The target was a putative cystathionine beta-synthase from Actinomycetes.

Target sequence: MRKYGFLGGGEQETVGRVLEQKSGSMPSFVHVHPNETIREAIDILREFDVSQIPVVKAEPPVMIGEIVGAVEESALLDAVFTGKASLSDPVSKHMGAALPMIGSKEPVSAAVSAFESASALTVVDNGKPIGVITRQDLLGYVVS

Starting minibinder: SEAERLLRGAVKYLRFIIRLARKFGYFEYYREEFLDYALRFLESFFRRYGEEERRRAVEEFERVYREFVEAEREAQ

Co-folded model of the target and the binder:
């Protein structure tokens, strides 16, 4: 039967359910702040075994309007190894653009389309970011 | 076991919330985040696992919550 929920005749798996399966239960929203260091960001990326995390303003609450960027482990490490960044530099100096967003209730097919031009998406529920999914996460969900 | 792996992951994230609270303050806000995550995790976990796993999860979350309370006390 089909891995992307076509079997149901009208209902597809949602992005939110993919995120739940990735987490094994309750999704978590791991993030860093602009004034934290590159070292701290790399530690978090490695501790949670993720390749990218959002950068969020320091002051809560964490709503979609508070997301100001993203960091990617490979890019941060490359910058450090080539001398373009110091481990003590603030995240704000080296962060990239915020990840594109997708609603948790949207069908998986919307995520497939979004991944044509993005490598990771911030999943949003009721104006609040609830996690990040990658193209790899979607493949693991479909194949396994 | 899968239950133990999931529980370890949840505890790790709860400690991440404590780390944020220690670093930035806002303990009232982070307490709400902590409890919301914990309760929603337990609700899902209880549907999937039995009494032994449930008791262990509650015990672990109570221990981690004491860490939050200690962090708040230390900040005062």
């Amino acid at each position: 039967m089909r891995k992307y929920g076509f079997l149901g005749g009208g209902e597809q798996e949602t992005v939110g359910r993919v995120l739940e399966q990735k987490s094994g239960s309750m999704p978590s929203f791991v993030h860093v702040h602009p004034n934290e260091t590159i070292r701290e960001a790399i530690d978090i990326l490695r501790e949670f075994d993720v390749s990218q995390i959002p950068v969020v303003k320091a002051e809560p609450p964490v709503m979609i309007g508070e997301i100001v960027g993203a960091v990617e482990e490979s890019a941060l490490l490359d910058a450090v190894f080539t001398g373009k960044a110091s481990l003590s530099d603030p995240v704000s100096k080296h962060m990239g653009a915020a990840l594109p967003m997708i609603g948790s209730k949207e069908p998986v097919s919307a995520a497939v389309s979004a991944f044509e031009s993005a490598s990771a998406l911030t999943v949003v529920d009721n104006g609040k970011p609830i996690g990040v999914i990658t193209r790899q996460d979607l493949l693991g969900y479909v194949v396994s | 076991s899968e239950a133990e792996r999931l529980l370890r992951g949840a505890v790790k994230y709860l400690r991440f919330i404590i780390r944020l609270a220690r670093k930035f303050g806002y303990f009232e806000y982070y307490r709400e985040e902590f409890l919301d995550y914990a309760l929603r995790f337990l609700e899902s976990f209880f549907r999937r696992y039995g009494e032994e796993e449930r008791r262990r999860a509650v015990e672990e979350f109570e221990r981690v919550y004491r860490e939050f309370v200690e962090a708040e006390r230390e900040a005062q």

All structures and changes in binding described here were computed, not measured.

## Variant 1: Y13T

Y13T sent computed binding sharply down. In the parent, Y13 on helix 1 lay against target S28, F29 and V30 and hydrogen-bonded to the F29 backbone. The variant could not be placed reliably, but threonine is probably too short to do either job.

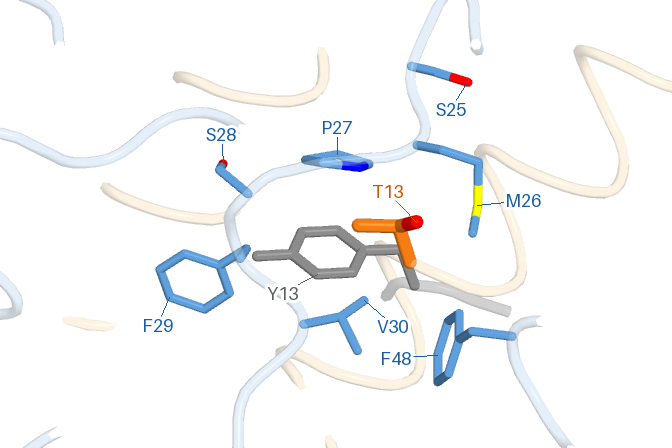
Y13T near target S28, F29 and V30, with the old side chain gray, the new one orange and target residues blue. In every panel, a dashed line is a polar contact in that particular model; the text follows the consensus of the predictions, so the two can differ.

## Variant 2: K12M, Y29I

K12M with Y29I left computed binding about level, and the parent stayed. Binder M12 still touched target F48 but lost lysine's contact and backbone hydrogen bond with E47. Binder I29 kept target P60 while giving up P61 and the V62 backbone bond. A new hydrogen bond from binder Y37 to the target M26 backbone may have compensated.

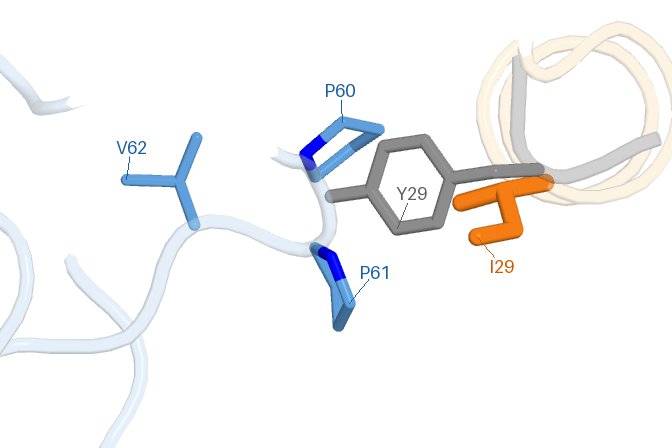
Y29I beside target P60, P61 and V62.

## Variant 3: L6I, F24L, E60V

The predicted effect of L6I, F24L and E60V was neutral, and none was kept. Binder I6 met target G24 as leucine had. Binder L24 retained target A58 but not H33 or E36, and binder Y29 lost its backbone bond to target V62. Position 60, on helix 3, made no lasting target contact either way.

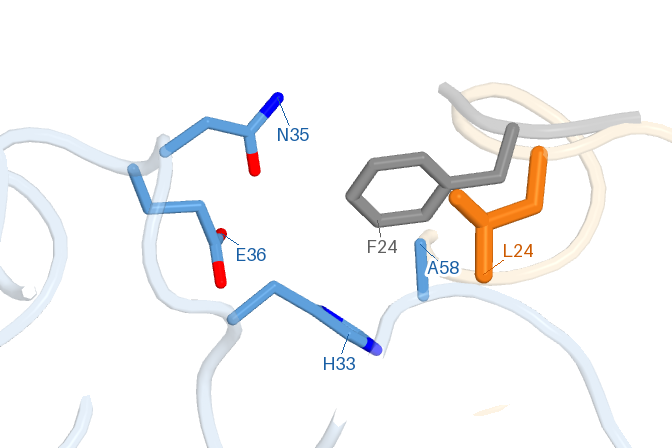
F24L with target H33, E36 and A58.

## Variant 4: Y30G, F41W

Y30G plus F41W was expected to reduce affinity greatly. Binder W41 kept target M26 but lost S25, and G30 gave up tyrosine's marginal contact with target A58. Binder K23, F24 and Y29 also lost interactions. Glycine may have loosened helix 2, or the bulky indole may have shifted the binder.

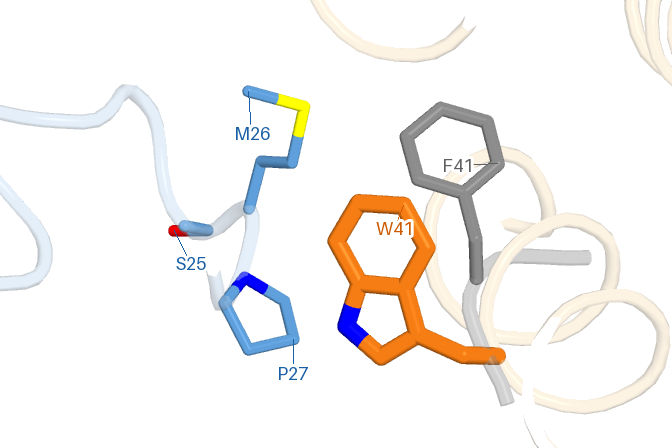
F41W near target S25, M26 and P27, with the old binder laid onto the new pose.

## Variant 5: F16D, Y37E

With F16D and Y37E, computed binding fell steeply, and no dependable complex emerged. Binder F16 had nestled among target V30, H31, I44 and F48, while Y37 had rested on target M26. Burying carboxylates against these largely nonpolar surfaces would probably be costly.

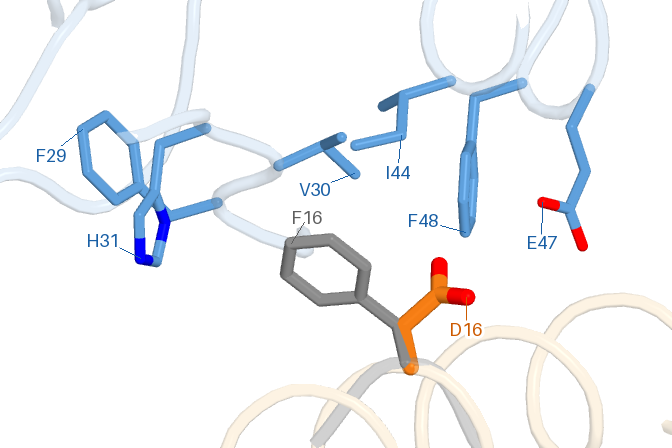
F16D among target V30, H31, I44 and F48, with the variant laid onto the parent's pose.

## Variant 6: K23Y, R48V

K23Y and R48V had a negative predicted effect. Binder K23 had formed salt bridges with target E36 and E40, whereas tyrosine only grazed E36. Valine lost the hydrogen bond from binder R48 to the target G24 backbone, and binder K12, Y29 and E33 shed interactions too. The missing polar contacts plausibly explain the drop.

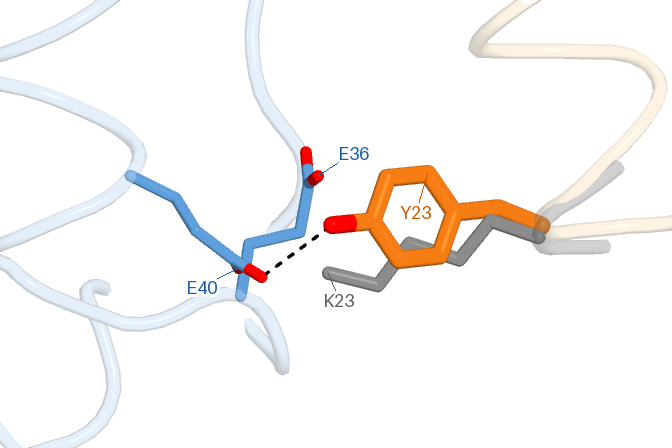
K23Y beside target E36 and E40.

## Variant 7: S44V, R48K

Computed binding went up with S44V and R48K, making this the new parent. On helix 2, V44 settled against target S25, which serine had only brushed, and K48 preserved the bond to the target G24 backbone. Binder Y37 gained a backbone bond to target M26. A closer fit along this target loop may have helped, though neither edit was tested alone.

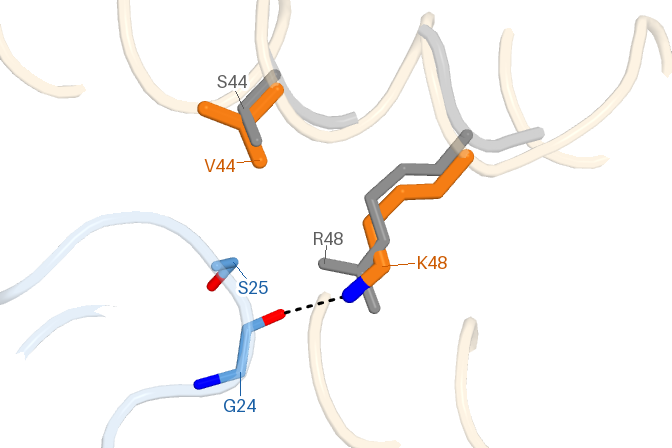
S44V and R48K with target G24 and S25.

## Variant 8: Y13V, L20W, Y29W

Together, Y13V, L20W and Y29W were expected to reduce affinity severely. No trustworthy pose was obtained. Both binder tyrosines had hydrogen-bonded to target backbone, at F29 and V62, and neither replacement has a hydroxyl. Tryptophan might also have crowded target H31 and H33, which binder L20 had just reached.

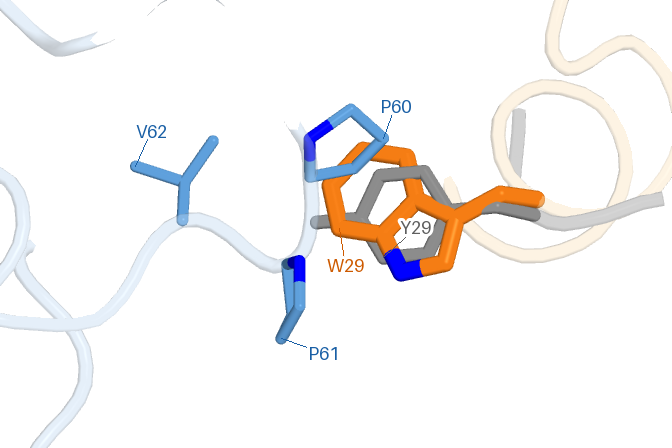
Y29W beside target P60, P61 and V62.

## Variant 9: E60V

E60V alone made no appreciable difference to computed binding and was not retained. Neither side chain at this helix 3 position engaged the target consistently.

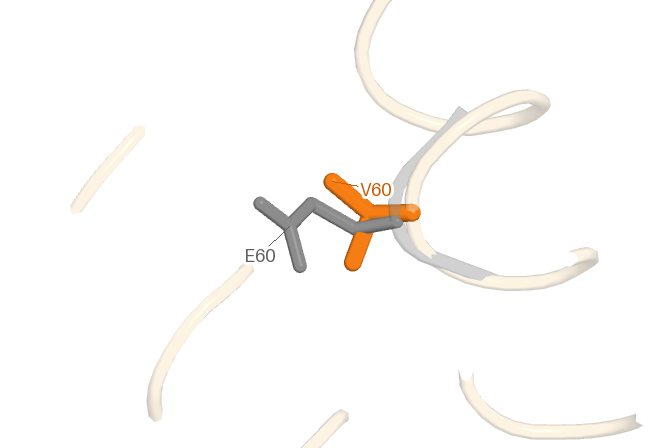
E60V, with no target residue close enough to draw.

## Variant 10: F24T

F24T was expected to enhance affinity and was carried forward. At the end of helix 1, threonine kept target A58 but let go of H33. Binder R19 switched its salt bridge from target E47 to E36 and picked up I44, while binder L20 closed onto target H31. Binder Y37 lost its backbone bond. Removing the ring may have let helix 1 seat better, although size alone may not explain it, since the variant containing F24L was neutral.

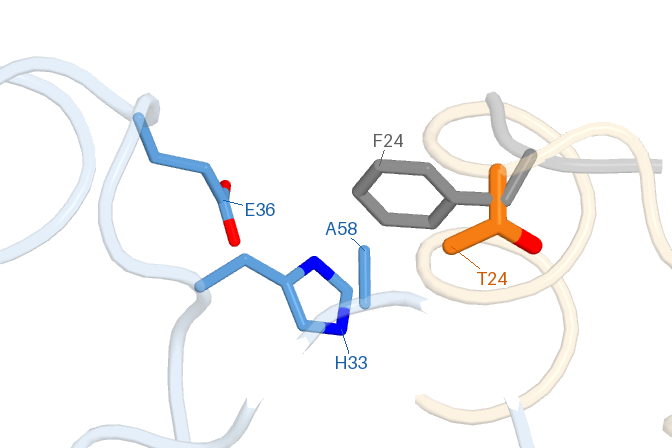
F24T with target H33, E36 and A58.

## Variant 11: F16L, F41V

The predicted effect of F16L with F41V was strongly negative. Binder L16 held target V30, I44 and F48 but missed H31, and binder V41 kept target M26 without S25. Binder L6 also left target G24, and gains at binder L20, T24 and Y37 did not make up the difference. At one or both sites, a smaller hydrophobic group apparently could not replace the ring.

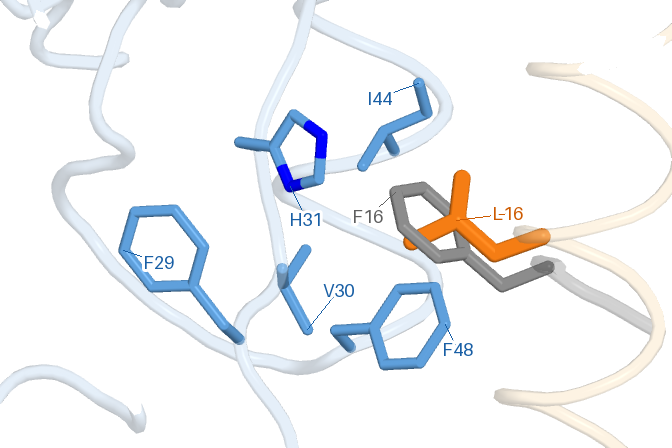
F16L among target V30, H31, I44 and F48.

## Variant 12: Y26H

Computed binding held steady with Y26H, so the parent remained. In the binder's loop, tyrosine had leaned on target E59 and P60. Histidine stayed against that proline and hydrogen-bonded to the glutamate, seemingly an even trade.

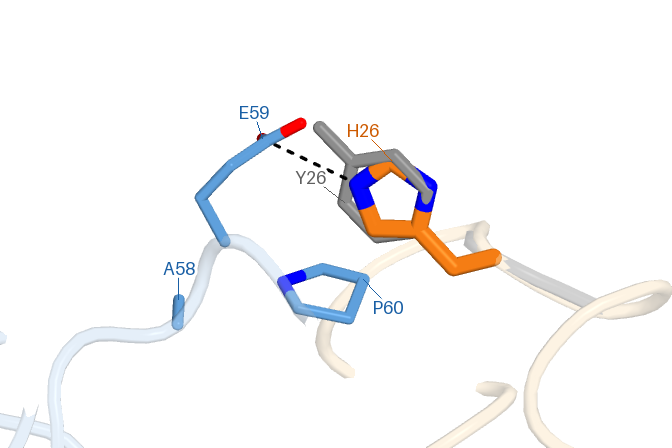
Y26H near target A58, E59 and P60.

## Variant 13: K23N, R40Y

K23N and R40Y drove computed binding far down. Binder N23 hydrogen-bonded to target E36 but lost lysine's salt bridge to E40. Binder Y40 kept target M26 and added P27 and a backbone bond to S25, yet binder F41 lost that serine and Y29 lost its backbone bond. The missing charge, displacement by the new ring, or both could be responsible.

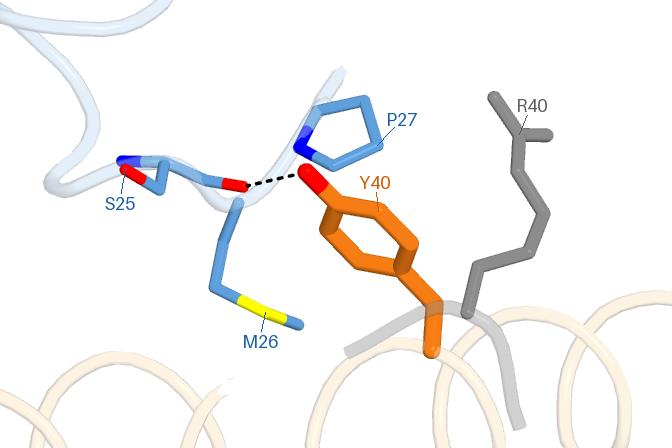
R40Y against target S25, M26 and P27.

## Variant 14: Y26Q, Y30F

Y26Q with Y30F had a large negative predicted effect. Binder Q26 retained target P60 but lost E59, while binder F30 traded faint contacts with target A58 and V62 for contact with P60. These modest changes did not readily explain so large a loss.

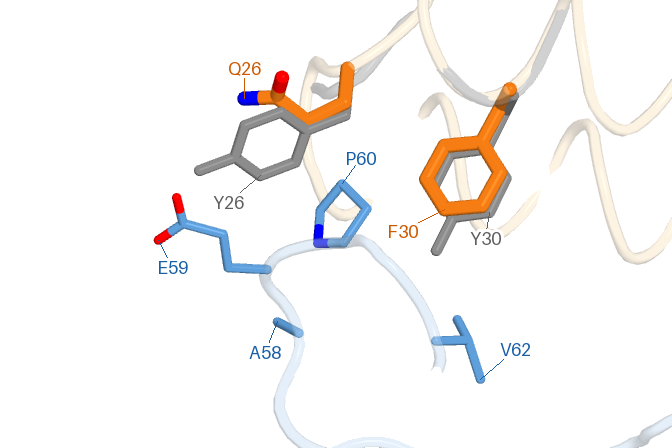
Y26Q and Y30F with target A58, E59, P60 and V62.

## Variant 15: K23R, Y26H

K23R plus Y26H left expected affinity essentially unchanged, and neither was adopted. Binder R23 kept the salt bridge to target E40, adding another to E36 and a hydrogen bond to N35. Binder H26 again bonded to target E59. Arginine seemed an adequate substitute for lysine, despite no net predicted gain from the extra bonds.

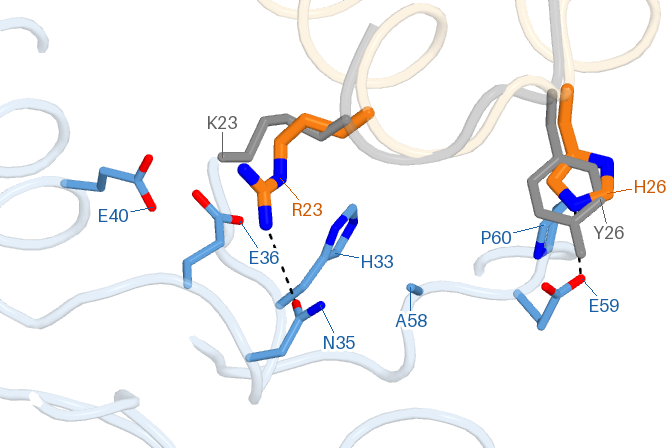
K23R and Y26H with target N35, E36, E40, E59 and P60.

## Variant 16: F16L, L20A, Y26M

Computed binding dropped heavily with F16L, L20A and Y26M, leaving the binder's placement uncertain. Binder F16 and L20 had both contacted target H31, so shrinking both may have left a gap. Methionine also replaced the ring that had covered target E59 and P60.

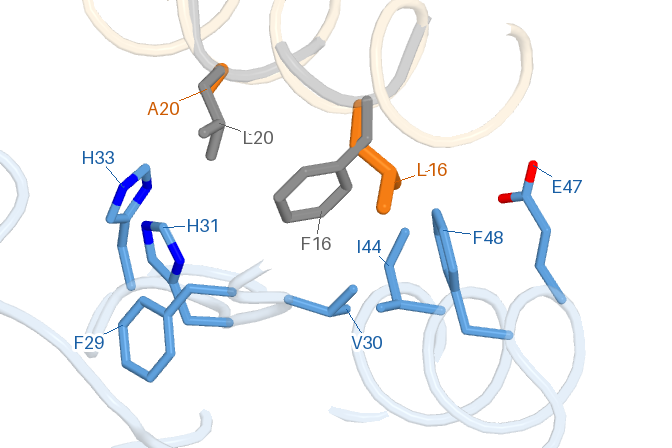
F16L and L20A near target V30, H31, I44 and F48, with the variant laid onto the parent's pose.

## Variant 17: R8E, R40G, F61I

R8E, R40G and F61I had a positive predicted effect, and all three entered the parent. Binder positions 8 and 61 had no persistent target contact before or after. Binder G40 only skimmed target M26, where arginine had rested, and binder F41 lost that methionine too. Binder K48 gained a bond to the target G24 backbone. The contacts did not clearly explain the improvement, and no single edit can be credited.

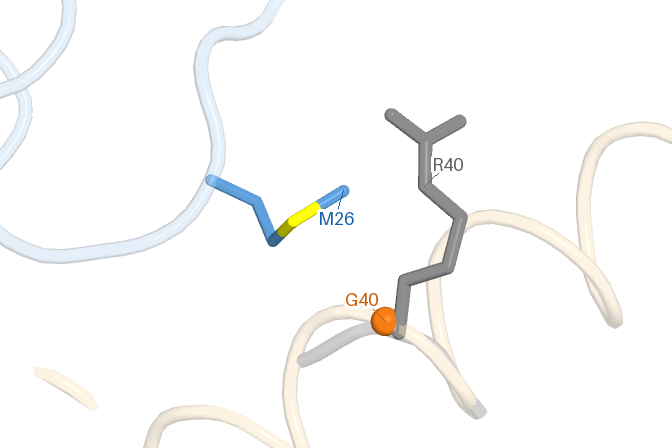
R40G beside target M26.

## Variant 18: R19H, L20N, G40Y

R19H, L20N and G40Y were expected to reduce affinity by a wide margin. Binder H19 replaced the salt bridge to target E36 with a hydrogen bond and lost I44, while N20 shifted from target H31 to H33. Binder Y40 reached target Y4, M26 and P27. Despite some gains elsewhere, binder Y13 lost target V30 and binder K23 lost its bridge to target E36, suggesting that helix 1 sat less well.

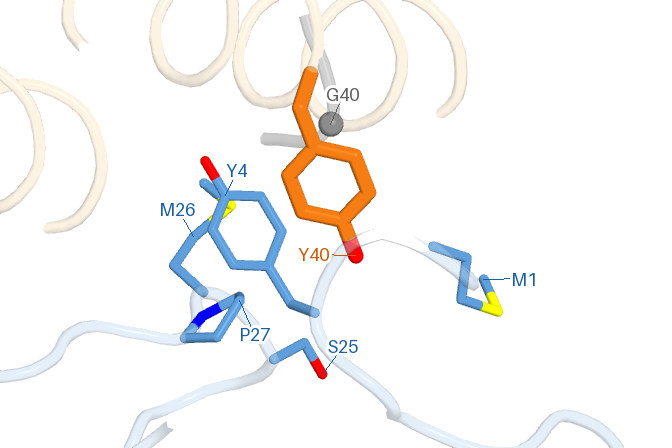
G40Y with target Y4, M26 and P27.

## What the predictions favored

Variant 17 was the best design, with computed binding far above the start. It carried R8E, F24T, R40G, S44V, R48K and F61I.

Final sequence: SEAERLLEGAVKYLRFIIRLARKTGYFEYYREEFLDYALGFLEVFFRKYGEEERRRAVEEIERVYREFVEAEREAQ

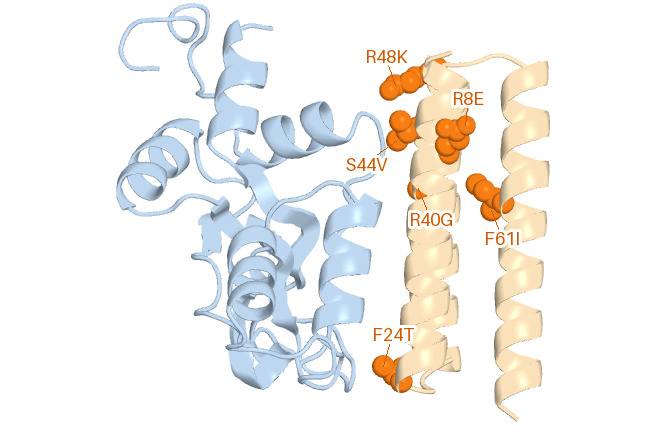
The final complex, with the target pale blue, the binder pale orange and side chains that differ from the start as orange spheres.

The predictions favored aromatic anchors on binder helix 1: tyrosine at 13 to reach the target F29 backbone, and phenylalanine at 16 to cover target V30, H31, I44 and F48. Nearby, they favored leucine at binder 20 and positive side chains at 19 and 23, facing target E36 and E40. Of these positions, only 13 was tested alone. Threonine was preferred to phenylalanine at binder 24.

On the flanks, the better models placed tyrosine or histidine at binder 26 against target E59 and P60, and paired binder V44 with K48 along target G24 and S25. Binder K12 and Y29 were replaceable in one combination.

The predictions argued against shrinking the aromatic anchors, putting acids on the nonpolar surfaces or removing the charge at binder 23. Variants with tyrosine at binder 40 or tryptophan at 41 also fared poorly, though always alongside other edits, and added contacts did not guarantee better computed binding.